Our target is a DUF1653 domain-containing protein from Parabacteroides goldsteinii. The site is largely helical, with strands and loops contributing, and it mixes acidic side chains with hydrophobic and aromatic ones. Our binder is a nanobody, numbered sequentially along its chain rather than by an antibody scheme.

Here is the target: MKHTKEQIEEIRNLLLERELADRVLSSTKTKGKYYLVLNVARDTLNPKGERSIIYIALFGNYDIWVMPEDVFYGSRKVDGINYPMFDYAIEDDEAMDAILSWYDYNKERNNLGDNDDNLKQSW

And here is the starting nanobody: EVQLVESGGGLVQAGGSLRLSCAASGSTVSNRLVGWYRQAPGKQRVVVASIFRKGKLYYSNSVKGRFTISRDNAKNTVYLQMNSLKPEDTAVYYCWLVDDPPASYWGQGTQVTVSS

Predicted structure:
Amino acid sequence: MKHTKEQIEEIRNLLLERELADRVLSSTKTKGKYYLVLNVARDTLNPKGERSIIYIALFGNYDIWVMPEDVFYGSRKVDGINYPMFDYAIEDDEAMDAILSWYDYNKERNNLGDNDDNLKQSW
Amino acid sequence: EVQLVESGGGLVQAGGSLRLSCAASGSTVSNRLVGWYRQAPGKQRVVVASIFRKGKLYYSNSVKGRFTISRDNAKNTVYLQMNSLKPEDTAVYYCWLVDDPPASYWGQGTQVTVSS
Repeated sequence: MKHTKEQIEEIRNLLLERELADRVLSSTKTKGKYYLVLNVARDTLNPKGERSIIYIALFGNYDIWVMPEDVFYGSRKVDGINYPMFDYAIEDDEAMDAILSWYDYNKERNNLGDNDDNLKQSW
Repeated sequence: EVQLVESGGGLVQAGGSLRLSCAASGSTVSNRLVGWYRQAPGKQRVVVASIFRKGKLYYSNSVKGRFTISRDNAKNTVYLQMNSLKPEDTAVYYCWLVDDPPASYWGQGTQVTVSS
């Protein structure tokens, strides 16, 4: 744990207040891996079709991923037993710590001075 | 399909009490994250109280000591006992449940009006 119990409770309460409690998730496959749902997207090539969940890994390089909605909220079979792909993690102090670490990472990146030249080069 | 139906709202004088009920179907209130939110006219919806899956309770500072959240697993119902009501508690109260797989469900709301 990199953060205090007070910080953990503060972020948990903020997520409740912002109606984001169901967006903090843990992997049922890999212990200690937490994710945050950022948005739900449609495919321009199939706009009336299945939507996709845009989510971020709260570990490593904080990669942003996409997964079809019915897979994301679906189940997988392990040894004949169905498990949901994800479980909600708002109650997990480790998940709250991971969110705070992601916030710290973004703050550190902003302080190191990302600039418009990098964005312009990608166009 | 998960459905949540609130009842028990109404008009009450300041200092009075109300008990809100939320009957769930299509999911269970046991071992689920459940709670109550409220929205006053022109304001953002805010959390009032919740019961975490493991039984820990949360109350917003504005209602601590006055409101009590509870659930009856046999009736599949969540309650909000509201005591010492104030005009500031006037809002539409919404029941909330996170199911498994994790998805939020909301009731249609019940109006609580506290007159001075």

Every structure and binding outcome you will meet is a prediction from computer models, and none is measured.

At the start, the binder's framework lies against target Leu16, Glu17 and Glu19. CDR1 touches target Tyr88, CDR2 forms salt bridges with target Glu9 and Asp87, and CDR3 reaches target Asp22, Leu25, Tyr73 and Tyr88. Each candidate is built on the best design so far, the incumbent, and compared with it.

## Candidate 1: S104R

The S104R mutant is predicted to bind far less avidly than the incumbent. Ser104, in the binder's CDR3, hydrogen-bonds to target Asp22 through both backbone and side chain. Arginine sounds like a natural partner for aspartate, but the model cannot place this variant reliably. Perhaps the long side chain cannot fit where a small hydroxyl does.

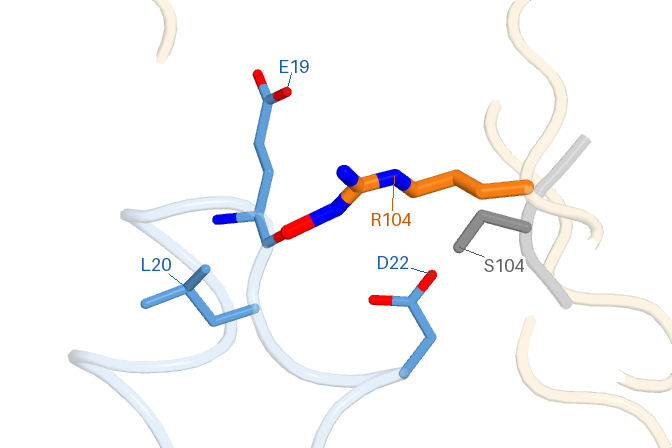
S104R beside target Glu19, Leu20 and Asp22, with the old side chain gray, the new one orange and target residues blue. In every panel, a dashed line is a polar contact in that particular model; only those that persist from model to model count as bonds in the text.

## Candidate 2: P102F

Once P102F is made, the binder is expected to grip much more loosely than the incumbent. Pro102 in CDR3 rests against target Leu25, Asp87 and Tyr88. With phenylalanine, no trustworthy complex emerges, so we can only suspect that the ring is too bulky here.

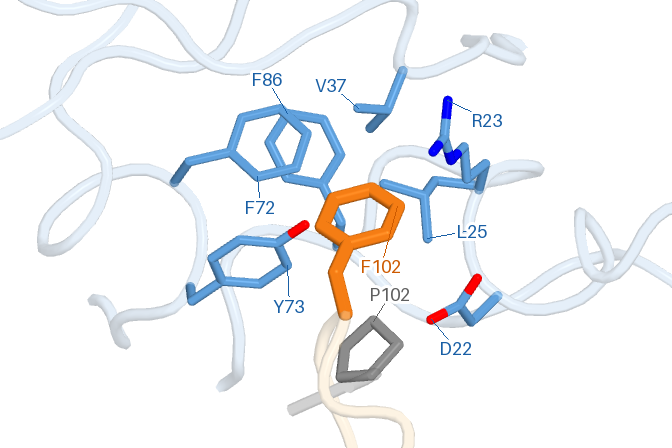
P102F laid onto the earlier design's pose, near target Asp22, Leu25, Phe72 and Tyr73.

## Candidate 3: V98A+S104A

V98A+S104A may render the binder far less potent than the incumbent, by prediction. Both replacements trim CDR3. One shortens a valine lying against target Asp22 and Tyr88, and the other removes the hydroxyl that bonds to Asp22. The binding arrangement becomes uncertain, and we cannot apportion the blame.

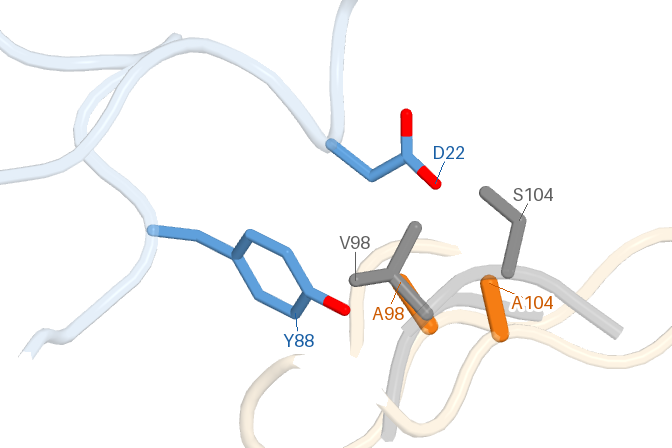
V98A+S104A with target Asp22 and Tyr88.

## Candidate 4: R53K

For variant R53K, we get a predicted loss in affinity against the incumbent. Binder Arg53, in CDR2, forms a salt bridge with target Asp87, leans on Tyr88 and bonds through its backbone to Glu91. Lysine keeps all of this, so the contacts don't explain the loss. Arginine's flat guanidinium group may simply suit these acidic and aromatic neighbors better.

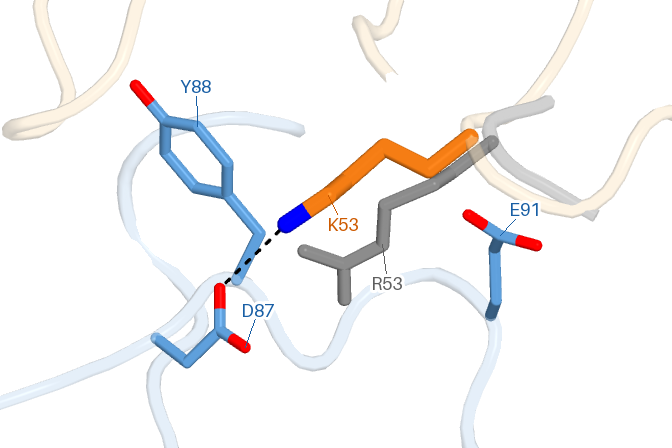
R53K with target Asp87, Tyr88 and Glu91.

## Candidate 5: D100T+P102L

In silico, the affinity of D100T+P102L improves over the incumbent. Position 100 stays at the edge of the interface, but position 102 changes partners. Where proline lay on target Leu25, Asp87 and Tyr88, leucine nestles among target Arg23, Val37, Ile53, Phe72 and Tyr73, and pairs backbone to backbone with Asp22. Proline, lacking an amide hydrogen, cannot donate such a bond.

Binder Pro101 shifts from target Tyr73 to Leu25, while binder Ser104 gives up its backbone bond to Asp22. Filling a largely hydrophobic pocket is a plausible reason for the gain, although an acidic side chain disappears in the same step. We carry both replacements forward.

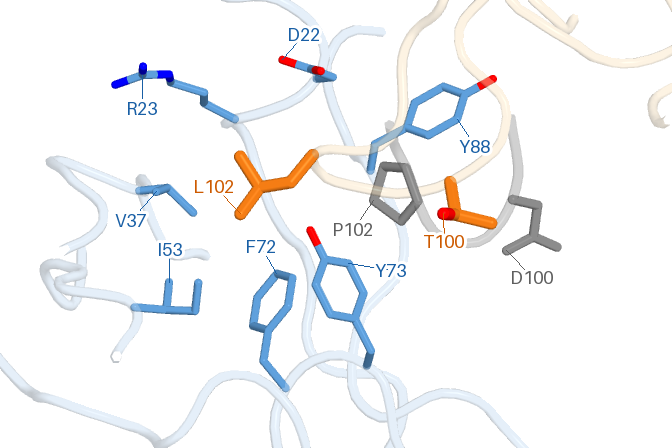
D100T+P102L, with the old binder laid onto the new pose, among target Asp22, Arg23, Val37, Ile53, Phe72, Tyr73 and Tyr88.

## Candidate 6: A103D

The A103D mutant should, by the model, bind less avidly than the incumbent. Either residue at this CDR3 position only grazes target Asp22, but the neighboring binder Leu102 loses touch with target Tyr73. A new negative charge near Asp22 may nudge the loop away.

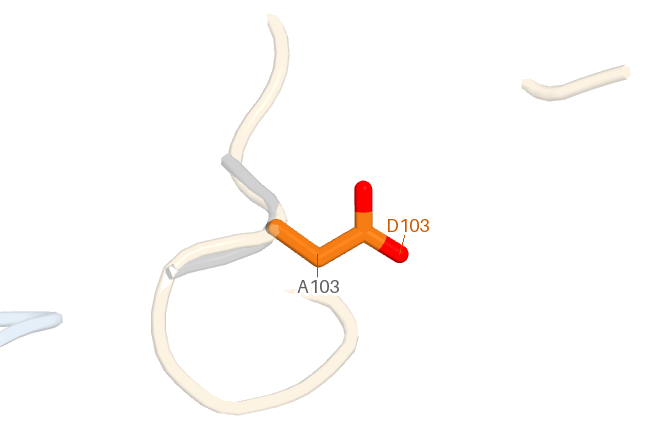
A103D, with no target residue close enough to be drawn.

## Candidate 7: L102A

With L102A made, the predicted grip is looser than the incumbent's. Alanine gives up leucine's pocket and the backbone bond to target Asp22, merely brushing Tyr88. Binder Pro101 also slips off target Leu25, Phe72 and Phe86 and back to Tyr73. This single replacement suggests that leucine both fills the pocket and holds its neighbor in place.

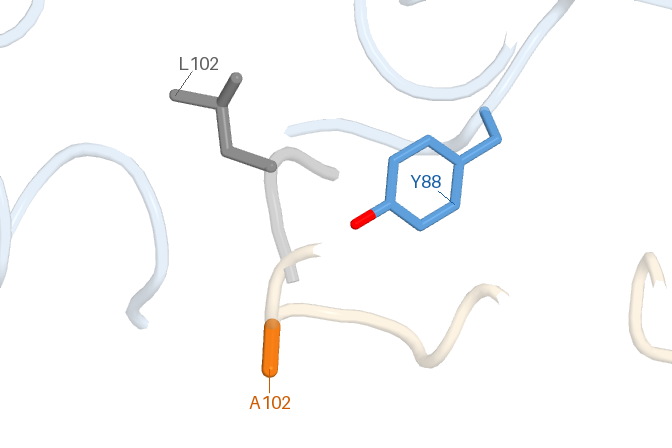
L102A near target Tyr88, with the old binder laid onto the new pose.

## Candidate 8: K56R+L102A

K56R+L102A is predicted to leave the binder less potent than the incumbent. In CDR2, Arg56 does what lysine did, forming a salt bridge with target Glu9 while sitting near the like charge of target Arg12. Binder Ala102 again misses the pocket, now lying on target Leu25 and Tyr88. L102A alone already lowers predicted affinity, and arginine offers no rescue.

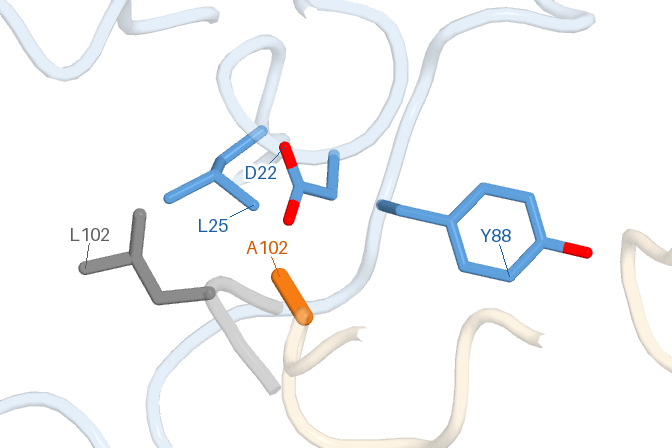
The L102A replacement near target Asp22, Leu25 and Tyr88, with the old binder laid onto the new pose.

## Candidate 9: L102N

Variant L102N shows a large computed loss in affinity relative to the incumbent. Asparagine is close to leucine in size, yet of leucine's partners it keeps only target Tyr73, and binder Pro101 loses target Phe72. Size is apparently not enough, since a polar amide is costly to bury among hydrophobic side chains.

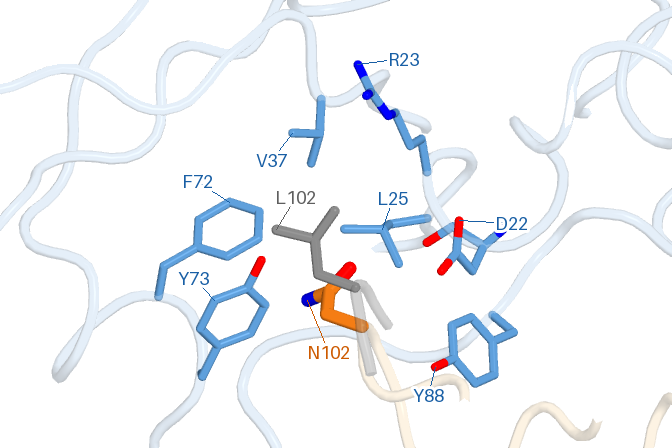
L102N with target Asp22, Arg23, Val37, Phe72 and Tyr73.

## Candidate 10: D99L

In silico, the D99L variant gains affinity over the incumbent. This CDR3 position hardly reaches target Tyr88, before or after, and over in CDR2, binder Phe52 picks up target Leu16. Those contacts explain little. Removing a negative charge beside an acidic surface may help, as may a change in the loop's preferred shape. D99L joins the incumbent.

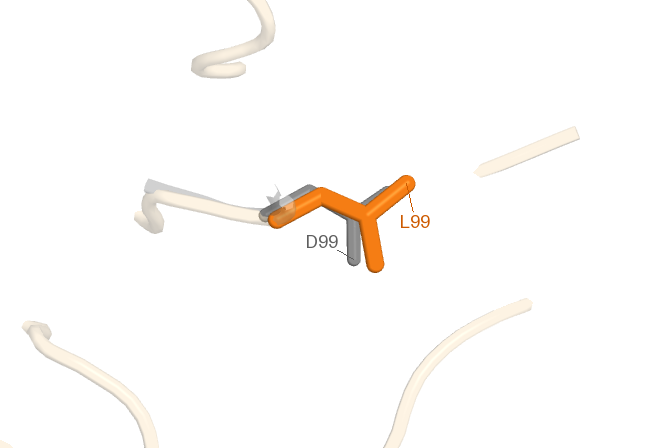
D99L, with no target residue near enough to be drawn.

## Candidate 11: Y58S+L102Y

The Y58S+L102Y mutant is expected to bind much less avidly than the incumbent. In CDR2, serine removes a ring that covers target Asn13 and Leu16. In CDR3, tyrosine puts a ring where leucine fits the pocket. The model settles on no dependable pose, and either replacement could be responsible.

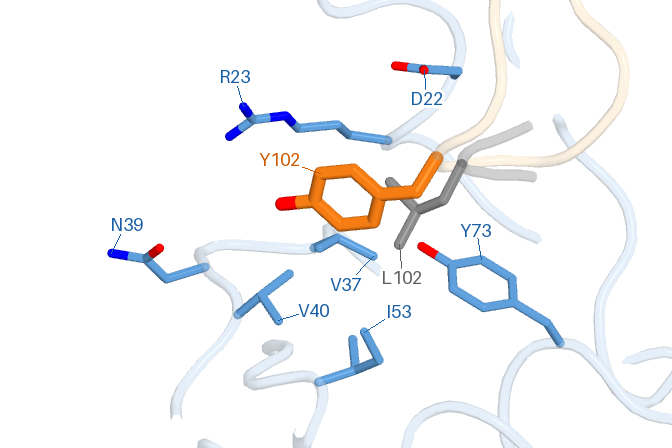
The L102Y replacement with target Asp22, Arg23, Val37, Ile53 and Tyr73.

## Candidate 12: T100G

Once T100G is made, the binder is predicted to grip more tightly than the incumbent. Like threonine, glycine only skims target Asp22 and Tyr88. But binder Ala103 and Ser104 now make backbone hydrogen bonds to Asp22, while binder Val98 leaves that residue and binder Phe52 leaves target Leu16. Glycine's backbone freedom probably lets CDR3 settle around Asp22. We keep it, alongside Leu99 and Leu102.

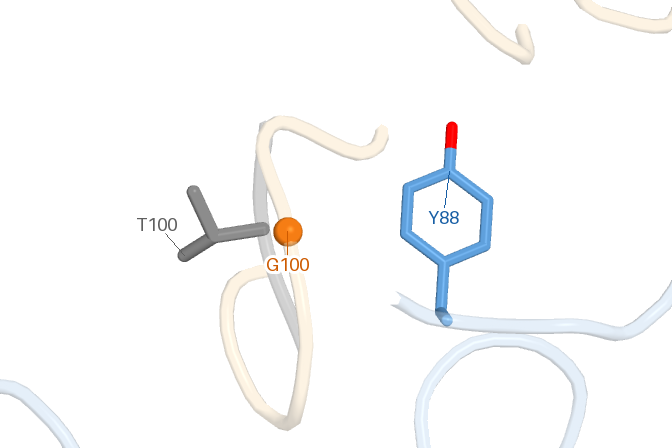
T100G with target Tyr88.

## Candidate 13: V98L+G100P

V98L+G100P may, in the model, make the binder far less potent than the incumbent. Both new CDR3 residues actually gain contacts: Leu98 adds target Ala21 and Asp22, and Pro100 lies against target Asp87 and Tyr88. Yet binder Pro101 loses target Leu25 and Phe72, and binder Lys54 loses its backbone bond to target Glu91. Extra bulk, a stiffer backbone or both may displace the loop.

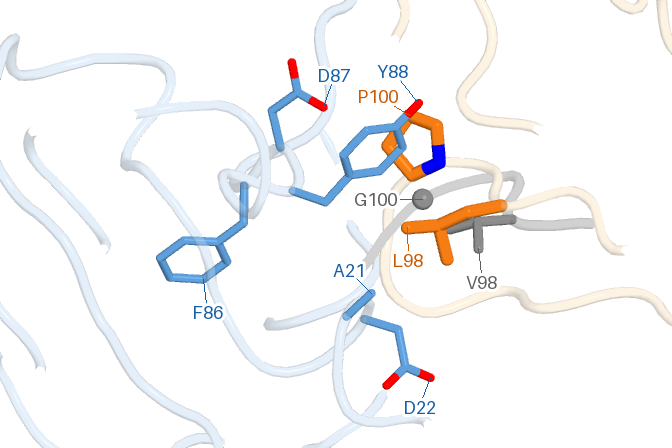
V98L+G100P with target Ala21, Asp22, Phe86, Asp87 and Tyr88.

## Candidate 14: V98A+A103D

For variant V98A+A103D, the prediction is a large loss in affinity against the incumbent. Binder position 98 trades target Tyr88 for Asp22, and position 103 loses its backbone bond to Asp22. Binder Leu33 and Arg53 also lose their hydrogen bonds to Tyr88. A103D was unfavorable alone in an earlier design, but we cannot separate its share here.

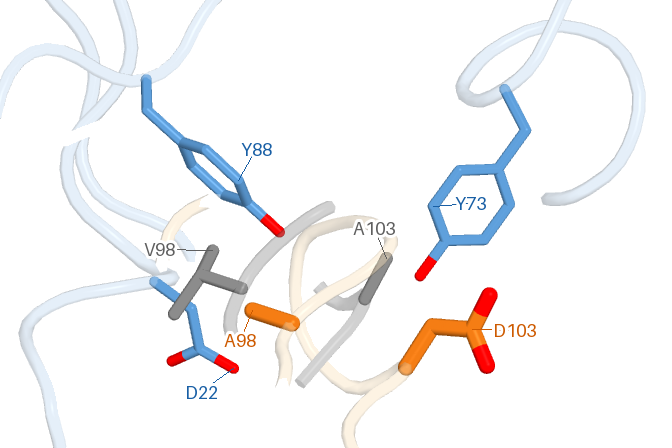
V98A+A103D with target Asp22, Tyr73 and Tyr88.

## Candidate 15: L33K+L102Y

In silico, the affinity of L33K+L102Y declines steeply from the incumbent's. Leu33, in CDR1, lies against target Tyr88 and bonds to it through the backbone. Lysine brings a charge to that contact, while tyrosine may crowd the pocket at binder position 102. No convincing complex forms, as with the earlier aromatic replacements at 102, though lysine may contribute too.

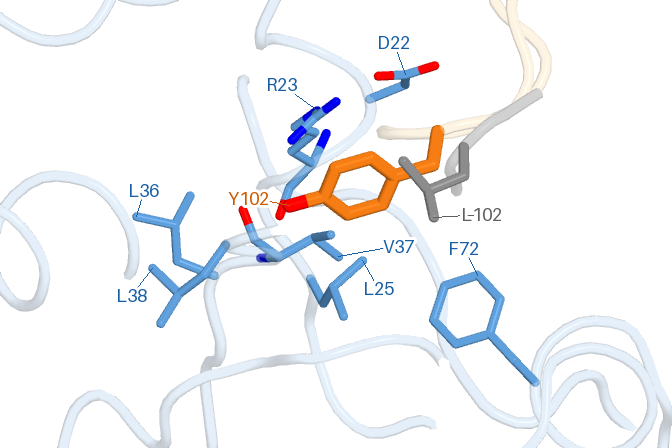
The L102Y replacement laid onto the earlier design's pose, near target Asp22, Arg23, Leu25, Val37 and Phe72.

## Candidate 16: L33N

The L33N mutant is predicted to bind less avidly than the incumbent. Asparagine keeps leucine's contacts with target Tyr88 and even adds a side-chain hydrogen bond. However, binder Arg53 loses its own hydrogen bond to the Tyr88 side chain and its salt bridge with target Glu91. The amide may compete with arginine, where nonpolar leucine leaves it undisturbed.

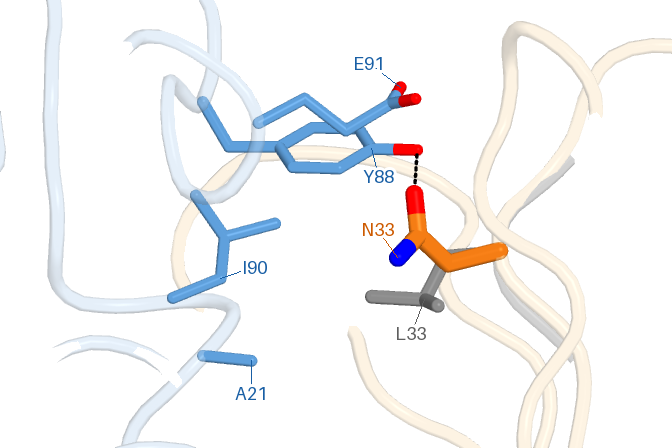
L33N with target Ala21, Tyr88, Ile90 and Glu91.

## Candidate 17: G100E

With G100E in place, the expected grip is far looser than the incumbent's. Glutamate reaches target Tyr73, which glycine does not, and binder Leu102 loses that contact. The replacement also restores negative charge and takes away glycine's flexibility, either of which could account for the drop.

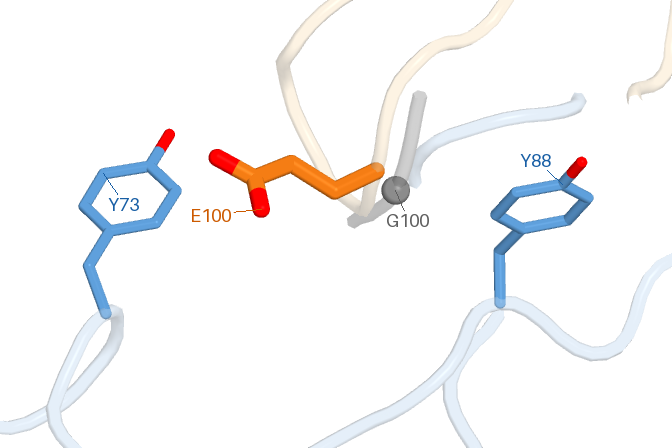
G100E with target Tyr73 and Tyr88.

## Candidate 18: P101W

P101W is predicted to render the binder much less potent than the incumbent. Pro101 in CDR3 sits among target Leu25, Phe72, Phe86, Asp87 and Tyr88. With tryptophan, the model finds no reliable way to seat the binder. The indole is probably too large, and proline's hold on the loop's shape is gone too.

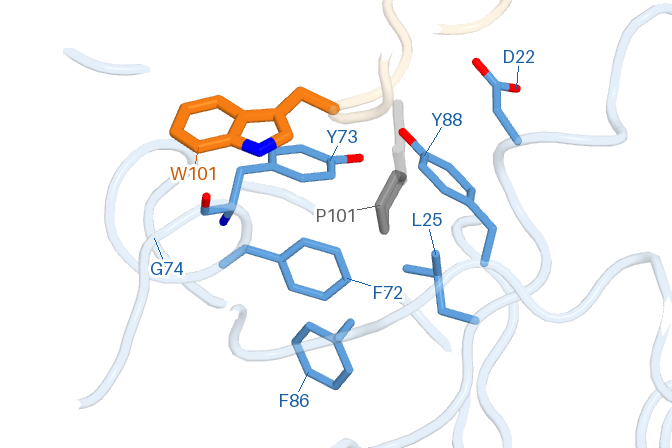
P101W with target Leu25, Phe72, Tyr73, Phe86 and Tyr88.

## What this target wants

The best design overall is candidate 12, which differs from the start by D99L+D100G+P102L. It is predicted to bind far better than the starting nanobody, and its modelled interface is a confident one.

Here is its sequence: EVQLVESGGGLVQAGGSLRLSCAASGSTVSNRLVGWYRQAPGKQRVVVASIFRKGKLYYSNSVKGRFTISRDNAKNTVYLQMNSLKPEDTAVYYCWLVLGPLASYWGQGTQVTVSS

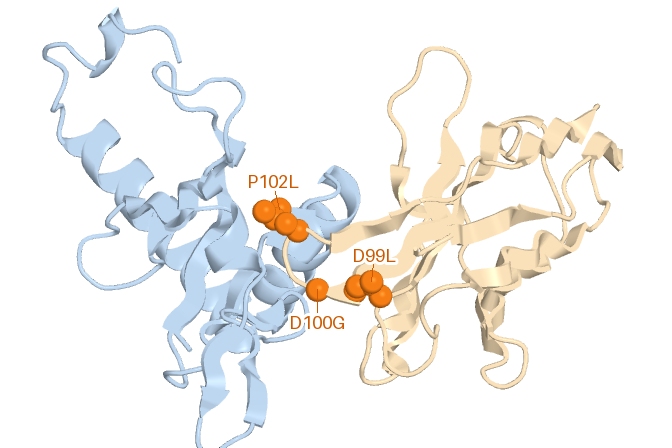
The whole final complex, with the target pale blue, the binder pale orange and the side chains that differ from the start as orange spheres.

The predictions favor a CDR3 with compact proline at 101, against target Leu25, Phe72, Phe86 and Tyr88, and aliphatic leucine at 102, in the pocket lined by target Val37, Ile53, Phe72 and Tyr73. They favor uncharged residues leading into that pair, leucine at 99 and flexible glycine at 100. After it, they favor small Ala103 and Ser104, which hydrogen-bond to target Asp22.

Around target Tyr88, the models prefer nonpolar binder Leu33, and arginine over lysine at binder position 53, where it also reaches target Asp87 and Glu91. Binder Val98 and Tyr58 were changed only in pairs, so the case for keeping them is weaker, and the framework contacts with target Leu16 and Glu19 remain untested.

Finally, the predictions argue against acidic residues at binder positions 99, 100 and 103, large rings at 101 or 102, alanine or asparagine at 102, and arginine at 104. They also discourage adding a contact at the expense of those its neighbors already make.